# A minibinder interface on a bacterial ACT domain-containing protein

Target, a bacterial ACT domain-containing protein: MERITEIFVILENRPSTLGELCSHLAENEINIEAIGVFHDTAKLHVKNVSKAVKLLNKLNYTTELRDVLKIDLENRPGALAELTTRLGNRGINIEYCYGTLSRKGNITSIILDVSDIEKAVSILSGD

Starting design, an 80-residue minibinder: GDDDLDLVLFYLDEYKKERSNKIRLVLALRKFAGSKGSEEVRKKTKEFIKLNKEEIQDPKLTEEDMKKIVKRFVDFIRSN

Backbone model:
């Protein structure tokens, strides 16, 4: 489990806008570790947040930085259900989640935005 | 009636719960533009956001500030 800074980006809900965003990032050597696209927004996990934000601002994107969780899960039936049930039983609302573009062996990662990140970290740290 | 103003304000209220005011404002303006299905409105909306970037992105942006910006946006969309 890792706390990361996510870049929230407003996109126009049109066929070409995601491709344009991704092309801009690629042209500037910024690898997309994870991306979630929901109607008129994109949520980005990248390694160099500062570089990405500077680029996106220069290109007149509207962005916001958010604290979210990156959680490693065993890639098996029930793994996500167990995690989300633990959080839900303790009153943590999950605002959204999405998967990463890479995995290692039988482990995959998800990005998770929650109503109370400090409480979620406490719960998931084994307490 | 100002149906356009009412629609943008409706979208602004729909976003009130979970986002910063700059995000709420930009989402409302772009949702309005998408609802019109007009390339002209889309282009003007992008131009308005660019021209007013510093005001829209002010961390001290208030509800009253946003309503004033929305009124100016509607006037801008209607102008030649």
């Amino acid at each position: 489990m890792e706390r990361i800074t996510e870049i929230f980006v407003i996109l126009e809900n049109r066929p070409s806008t995601l491709g344009e965003l991704c092309s801009h990032l690629a042209e500037n050597e910024i690898n997309i570790e994870a991306i979630g696209v929901f109607h008129d927004t994109a949520k980005l996990h990248v390694k160099n947040v500062s570089k990405a934000v500077k680029l996106l601002n220069k290109l007149n994107y509207t962005t916001e930085l958010r604290d979210v969780l990156k959680i490693d899960l065993e890639n098996r039936p029930g793994a996500l259900a167990e995690l989300t049930t633990r959080l839900g039983n303790r009153g943590i609302n999950i605002e959204y989640c999405y998967g990463t573009l890479s995995r290692k062996g039988n482990i995959t990662s998800i990005i998770l935005d929650v109503s109370d990140i400090e409480k979620a970290v406490s719960i998931l740290s084994g307490d | 009636g100002d149906d356009d103003l009412d629609l943008v304000l409706f979208y602004l209220d729909e976003y009130k719960k979970e986002r910063s005011n700059k995000i709420r404002l930009v989402l409302a303006l772009r949702k309005f533009a998408g609802s019109k299905g007009s390339e002209e409105v889309r282009k003007k909306t992008k131009e308005f956001i660019k021209l007013n970037k510093e005001e829209i992105q002010d961390p001290k942006l208030t509800e009253e500030d946003m309503k004033k910006i929305v009124k100016r946006f509607v006037d801008f969309i209607r102008s030649n």

The site spans target strands carrying Phe8, Ile10, Thr62, Glu64, Arg66 and Asp113. Around them lie target loops with Glu12, Asn13, Arg14 and Asp40, and a patch where Asn57, in a helix, adjoins loop residues Asn60 and Tyr61.

All structures and binding outcomes here are computed predictions, not measurements. Each mutant carries one or more swaps in the working design, the best binder so far. At first that is the starting design, which has no reliable placement on the target.

## The binder's loop and helices 2 and 3

Against the working design, Glu18Arg + Glu39Ala likely ties on predicted binding. The swaps remove acidic side chains from the binder's loop and helix 3. Neither version docks convincingly, so there are no contacts to compare, and the swaps are dropped.

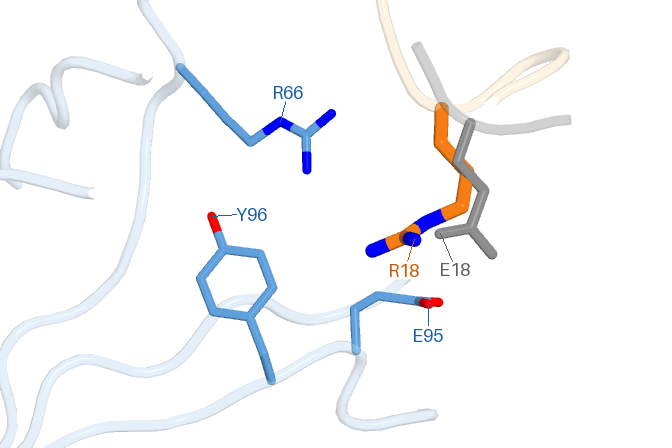
Glu18Arg, with the old side chain gray, the new one orange, and target Arg66, Glu95 and Tyr96 blue. Dashes in these pictures mark polar contacts in a single prediction; a bond that most other predictions lack is treated as absent in the text.

The Arg19Lys + Val26Phe + Leu27Phe + Arg42Asp mutant shows poorer predicted binding. It changes a basic residue in the loop, puts bulky rings on helix 2 and reverses a charge on helix 3. Its placement remains uncertain, leaving the loss unexplained, and the starting design stays.

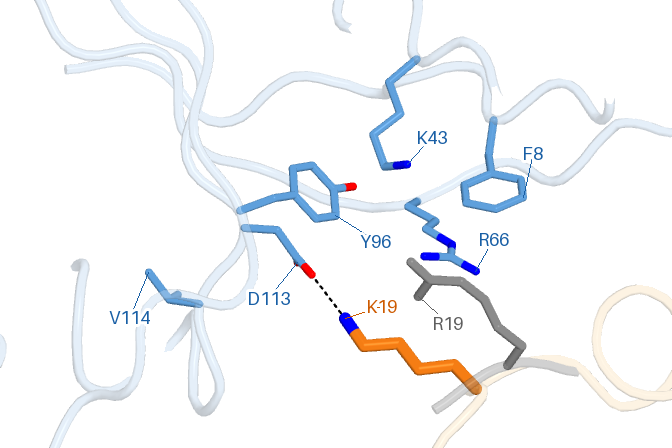
Arg19Lys, with target Phe8, Lys43, Arg66 and Asp113.

As far as binding goes, Arg30Asn + Glu40Ser + Arg42Tyr + Lys46Arg is predicted to be beneficial. The binder now takes a defined position. Its Asn30, on helix 2, rests against target Glu12. On helix 3, Tyr42 lies against target Glu12 and Arg14 and hydrogen-bonds to the backbone of target Asn13. Binder Arg46 forms a salt bridge with target Glu12, despite the nearby positive charge of target Arg14, while Ser40 makes no lasting contact.

Recognition of this target loop plausibly drives the gain, though no single swap can take the credit. All four enter the working design.

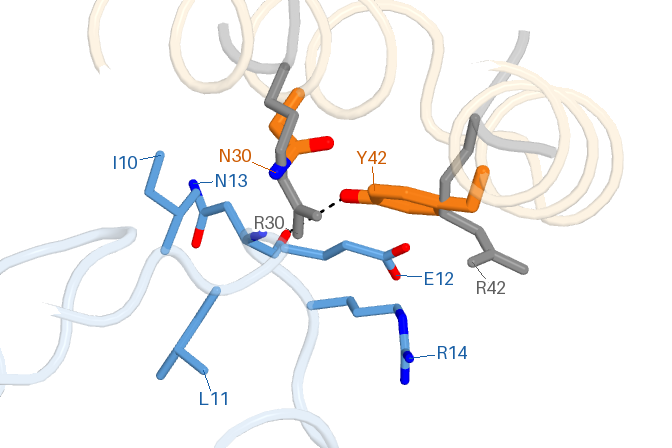
Arg42Tyr and Arg30Asn, with target Ile10 through Arg14.

## Around target Arg66, Arg14 and Ile10

Once Arg19Gln is in the sequence, affinity is expected to be about unchanged. Arg19, in the binder's loop, touches target Arg66 although both are positive, whereas neutral glutamine hydrogen-bonds to it. Relief from repulsion and the new bond may offset the lost packing. Arg19 stays.

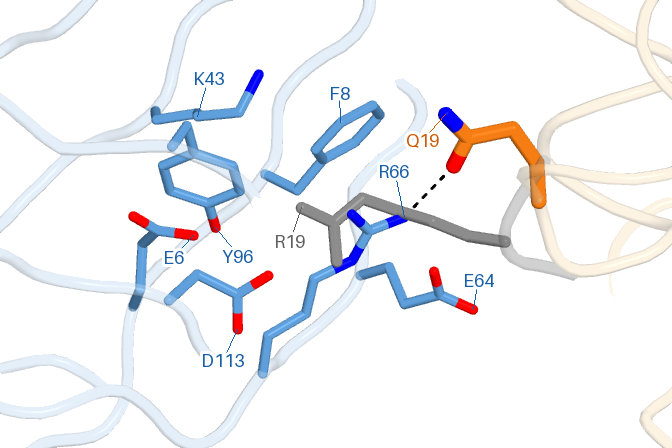
Arg19Gln, with target Phe8, Glu64, Arg66 and Asp113.

All told, the Tyr42Gln mutant binds about as well as the working design in the model. Glutamine on helix 3 only grazes target Glu12 and Arg14 and lacks the tyrosine's bond to the backbone of target Asn13. The ring therefore seems dispensable, but with nothing gained, Tyr42 is retained.

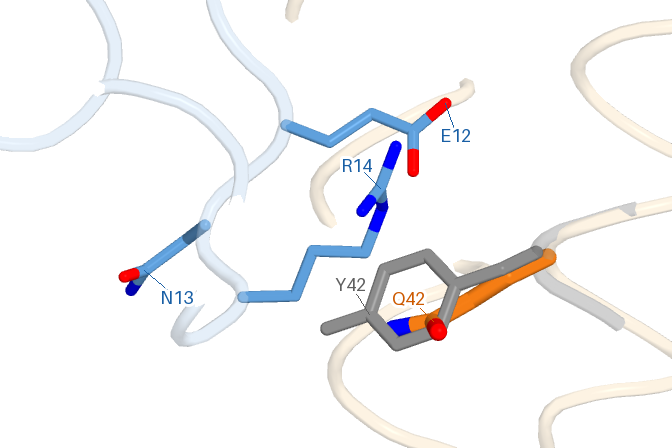
Tyr42Gln, with target Glu12, Asn13 and Arg14.

Val26Gln likely loses to the working design on predicted binding. The valine on helix 2 sits against target Ile10 and Thr62, and with glutamine the binder no longer docks reliably. A longer, polar side chain probably fits badly against the nonpolar Ile10. Val26 stays.

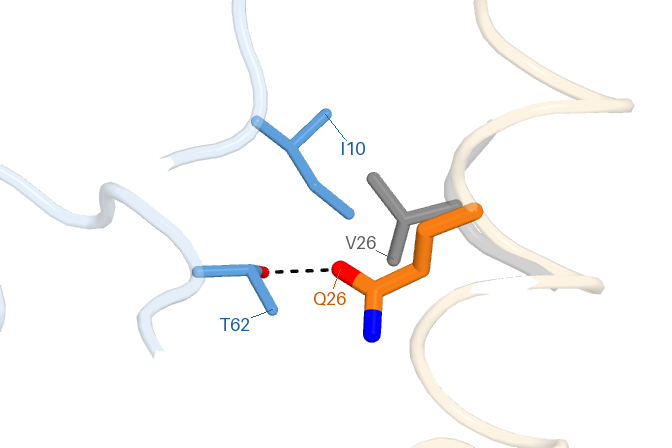
Val26Gln, with target Ile10 and Thr62.

## The target's Asn60 patch, Glu12 loop and strands

The Lys53Tyr mutant shows better predicted binding. Lysine on helix 3 hydrogen-bonds to target Asn60 and the backbone of target Asn57. Tyrosine lies against both asparagines and hydrogen-bonds to Asn57 and the backbone of target Tyr61. Target Thr62 also gains packing from binder Lys22 and a hydrogen bond from binder Gln57. A flat ring with a polar tip seems to suit this patch by covering it while still bonding to it. Tyr53 is carried forward.

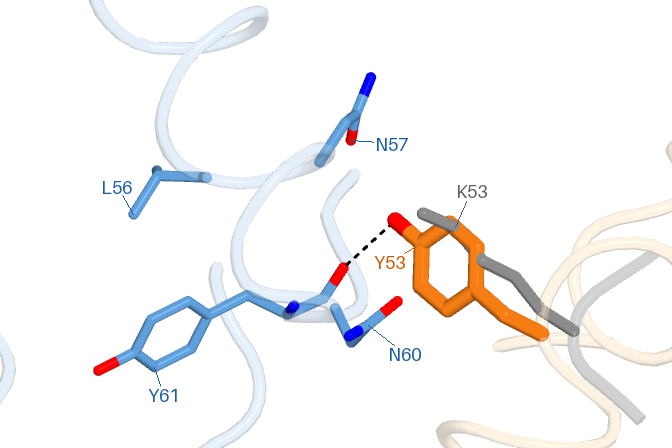
Lys53Tyr, with target Leu56, Asn57, Asn60 and Tyr61.

For modelled binding, Asn30Asp is strongly detrimental. Asparagine on helix 2 rests against target Glu12, while aspartate merely brushes target Ile10. Binder Tyr42 also loses its bond to the backbone of target Asn13. The two side chains are nearly the same size, so repulsion from the acidic Glu12 is the likely cause. Asn30 stays.

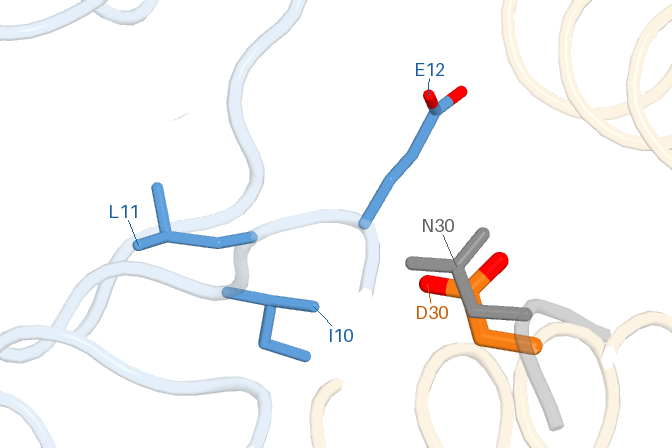
Asn30Asp, with target Ile10, Leu11 and Glu12.

With Lys22Glu + Ile49Leu + Lys50Arg + Gln57Leu in the sequence, affinity is expected to be much lower. In the working design, Lys22 on helix 2 and Gln57 on helix 3 both touch target Thr62, hydrogen-bonding to the target's Thr63 backbone and to Thr62, respectively. Binder Lys50 leans on target Asn60, which binder Ile49 hardly reaches.

The mutant has no dependable placement. Reversing the charge at 22 or removing the amide at 57 could be responsible, but the effects cannot be separated. None of the swaps is kept.

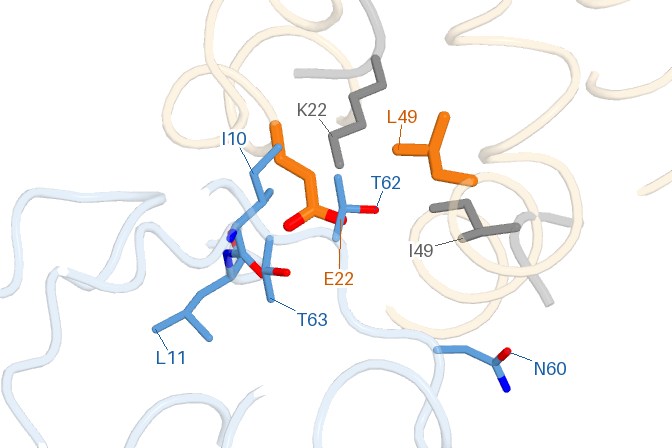
Lys22Glu and Ile49Leu, overlaid on the earlier design's pose, with target Ile10, Asn60, Thr62 and Thr63.

Overall, the Tyr53Leu mutant is predicted to bind more weakly. Leucine holds none of the tyrosine's contacts with target Asn57, Asn60 and Tyr61, suggesting that hydrophobic bulk alone is not enough. Binder Asn30 also leaves target Glu12, and binder Gln57 loses its bond to target Thr62. New salt bridges from binder Glu18 to target Arg66 and from binder Arg19 to target Asp113 do not make up the difference. Tyr53 stays.

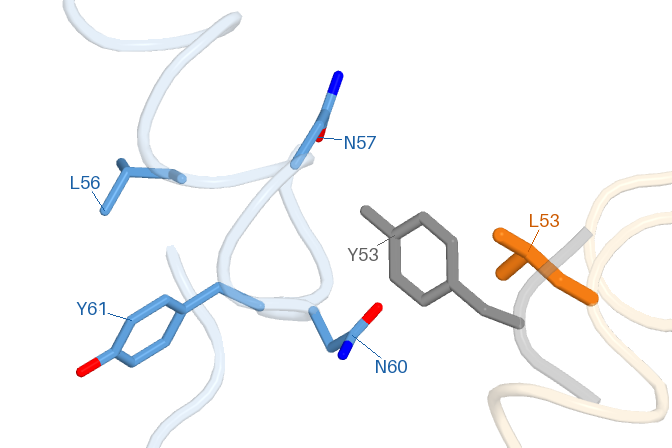
Tyr53Leu, with target Leu56, Asn57, Asn60 and Tyr61.

Against the working design, Arg19Ile likely loses on computed binding. The loop arginine here touches target Phe8 and lies near target Arg66, while isoleucine finds no stable partner. Since glutamine is tolerated, the position appears to need reach and polarity more than charge. The swap is dropped.

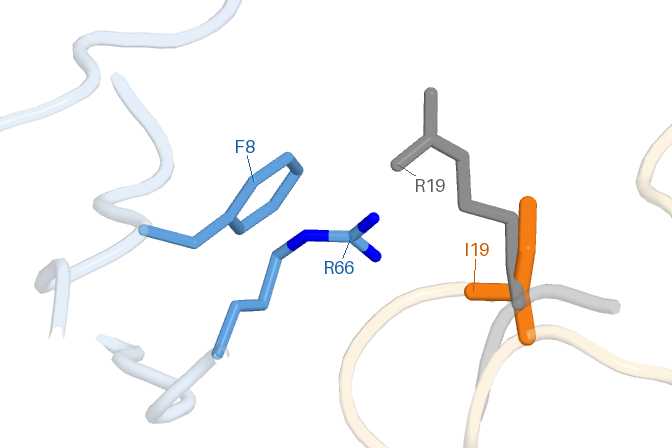
Arg19Ile, with target Phe8 and Arg66.

The Tyr53Ala mutant shows poorer modelled binding. Alanine appears too short to reach the target's Asn60 patch. The gains and losses seen elsewhere with leucine recur, along with a new hydrogen bond from binder Tyr15 to target Asp40. Again, contacts elsewhere do not seem to replace those of Tyr53, which is retained.

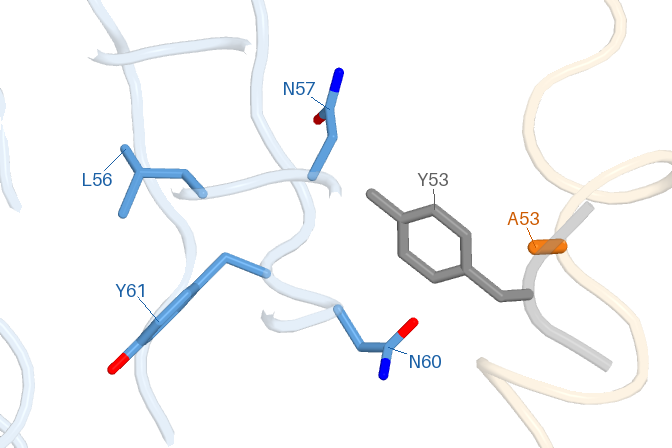
Tyr53Ala, with target Leu56, Asn57, Asn60 and Tyr61.

## From target Asp40 across to Asn60

As far as binding goes, Leu27Arg is computed to be beneficial. Leucine on helix 2 sits against target Ile10, and arginine preserves that contact while adding a salt bridge to target Asp40. Its hydrocarbon stem apparently stands in for leucine as its charged tip reaches the acid. Binder Arg19 also gains a salt bridge to target Asp113. Arg27 joins the working design.

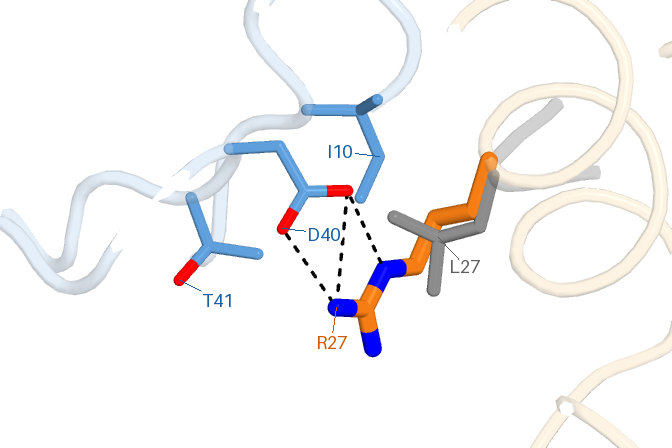
Leu27Arg, with target Ile10, Asp40 and Thr41.

Once Arg27Leu + Tyr42Arg is in place, affinity is expected to be lower. Binder Leu27 touches target Ile10 and Asp40 but cannot form the salt bridge. Arg42 trades the tyrosine's packing for a salt bridge with target Glu12 and keeps the backbone bond to target Asn13. Binder Arg19 loses its packing with target Arg66 and its bridge to Asp113, and binder Lys50 leaves target Asn60. Undoing the favorable swap at 27 may explain the loss, so Arg42 cannot be judged alone. Neither is kept.

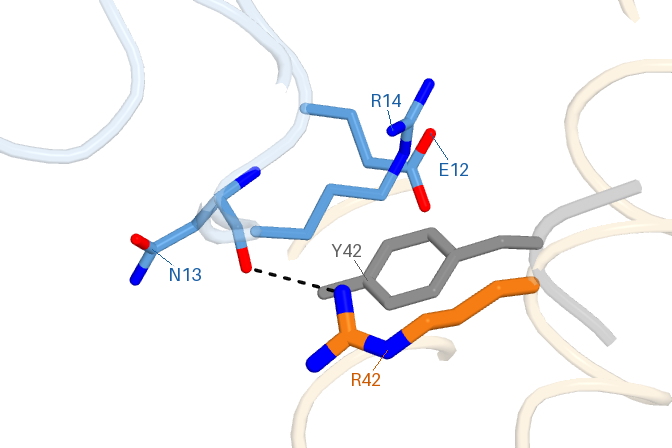
Tyr42Arg, with target Glu12, Asn13 and Arg14.

All told, the Val70Ile mutant is predicted to bind much as before. Neither side chain on helix 4 engages the target. Binder Asn30 loses its contact with target Glu12 at no evident cost, and Val70 stays.

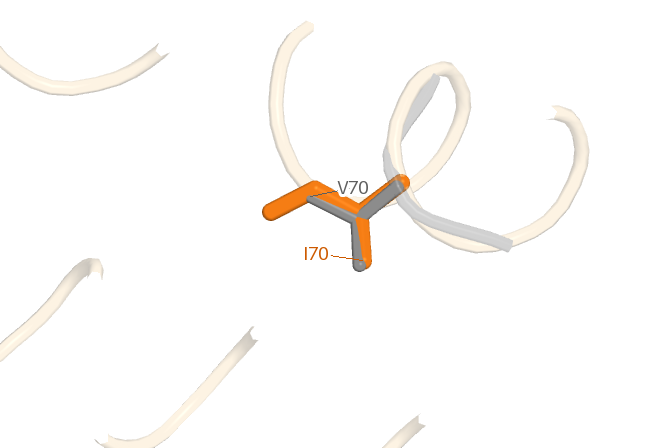
Val70Ile, with no target residue close enough to draw.

Tyr53Lys likely loses to the working design on predicted binding. Lysine recovers its hydrogen bonds to target Asn60 and the Asn57 backbone, but the ring's packing and its bond to target Tyr61 disappear, as does the bond from binder Gln57 to target Thr62. Hydrogen bonding alone seems insufficient at this patch. Tyr53 remains.

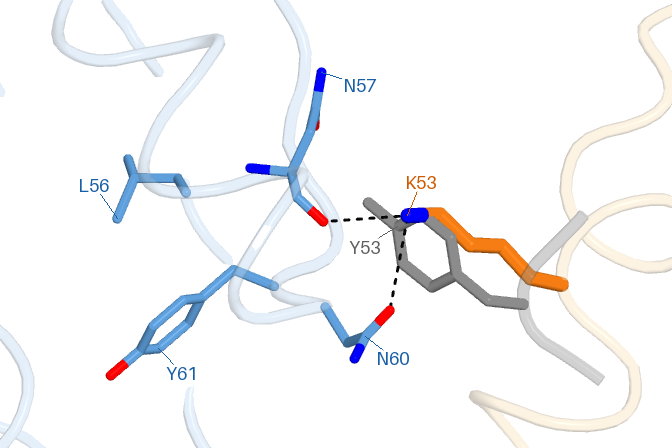
Tyr53Lys, with target Leu56, Asn57, Asn60 and Tyr61.

The Arg27Met + Arg46Pro + Lys50Ser + Tyr53Arg mutant shows far poorer predicted binding. Met27 touches target Phe8, Ile10 and Thr41 but gives up the bridge to Asp40. Pro46 forfeits the bridge to target Glu12 and may distort helix 3, and Ser50 falls short of target Asn60. Arg53 still bonds to the target backbone at Asn57, Asn60 and Tyr61, while binder Arg19 switches its salt bridge from target Asp113 to Glu64. The loss cannot be assigned to one swap, and all are dropped.

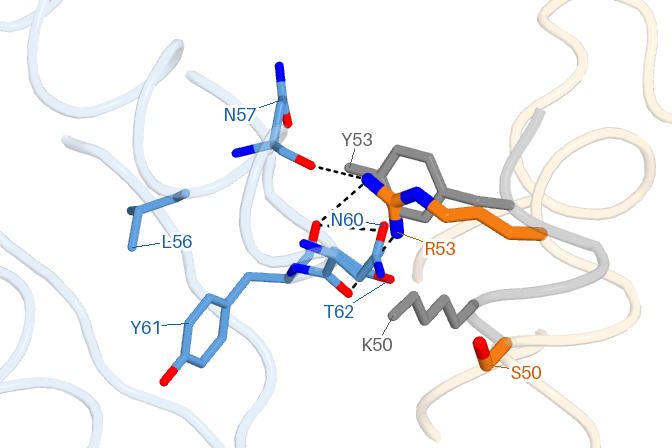
Tyr53Arg and Lys50Ser, with target Asn57, Asn60, Tyr61 and Thr62.

## Target Glu64, Asn13 and the periphery

For binding, Ser20Thr + Gly34Glu is predicted to be beneficial. Threonine in the binder's loop keeps serine's hydrogen bond to target Glu64, which binder Arg19 now touches too. On helix 2, where glycine has no lasting contact, Glu34 rests against target Asn13 and hydrogen-bonds to it. Binder Asn30 leaves target Glu12. The added contact and glutamate's greater helix preference are plausible causes, but neither swap is tested alone. Both are carried forward.

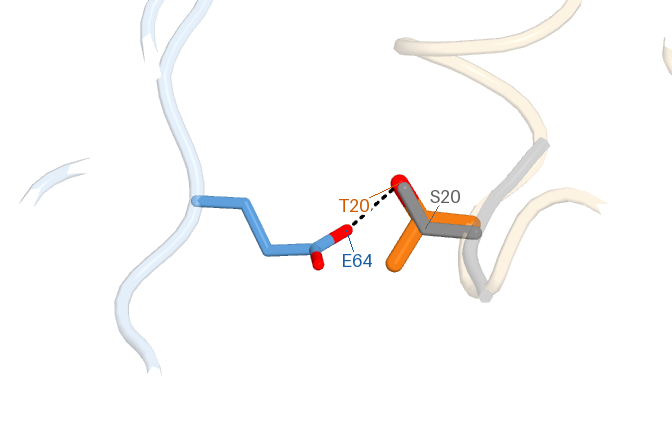
Ser20Thr, with target Glu64.

With Phe10Lys in the sequence, expected affinity is about the same. Neither residue on binder helix 1 holds a contact with the target. A salt bridge appears between binder Glu39 and target Arg14 without clear benefit, and the swap is not kept.

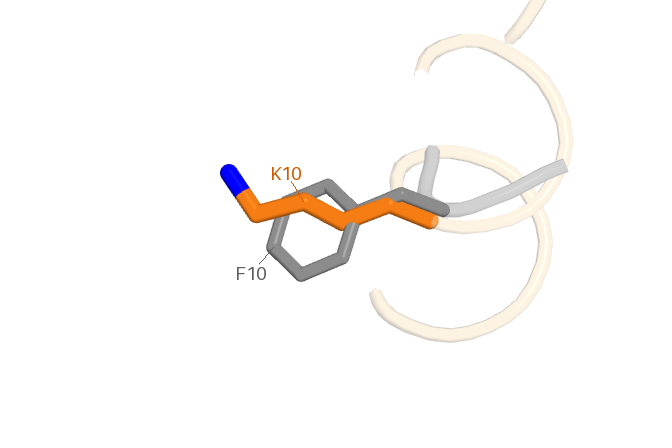
Phe10Lys, with no target residue close enough to draw.

## The whole interface

The best design carries Ser20Thr + Leu27Arg + Arg30Asn + Gly34Glu + Glu40Ser + Arg42Tyr + Lys46Arg + Lys53Tyr. It is predicted to bind far better than the starting design, with a confidently modelled interface.

Final sequence: GDDDLDLVLFYLDEYKKERTNKIRLVRALNKFAESKGSESVYKKTREFIKLNYEEIQDPKLTEEDMKKIVKRFVDFIRSN

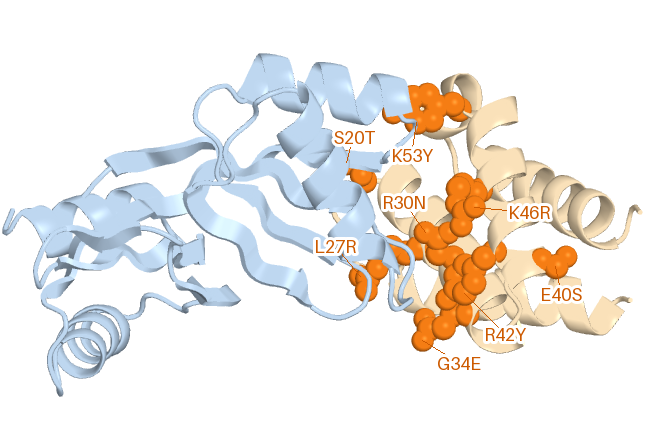
The final complex, with the target pale blue, the binder pale orange and side chains that differ from the start as orange spheres.

The predictions favor a compact nonpolar center with polar contacts around it. On binder helix 2, Ile23 and Val26 cover target Phe8, Ile10 and Thr62, while Arg27 both lies against target Ile10 and pairs with Asp40. On helix 3, position 53 does best with tyrosine, which combines packing and hydrogen bonding at the target's Asn60 patch. Binder Lys22, Lys50 and Gln57 support that region, though their individual worth is untested.

At the target's Glu12 loop, the favored binder set is neutral Asn30, Glu34, positive Arg46, and tyrosine or glutamine at 42. Near target Glu64, Arg66 and Asp113, the models favor a long polar side chain at binder position 19, beside a small hydroxyl-bearing one at 20.

The predictions argue against aspartate at binder position 30 above all, and also against glutamine at 26, isoleucine at 19, and leucine, alanine or lysine at 53. They likewise disfavor combined swaps that strip the polar contacts around target Thr62 or the salt bridges to target Asp40 and Glu12.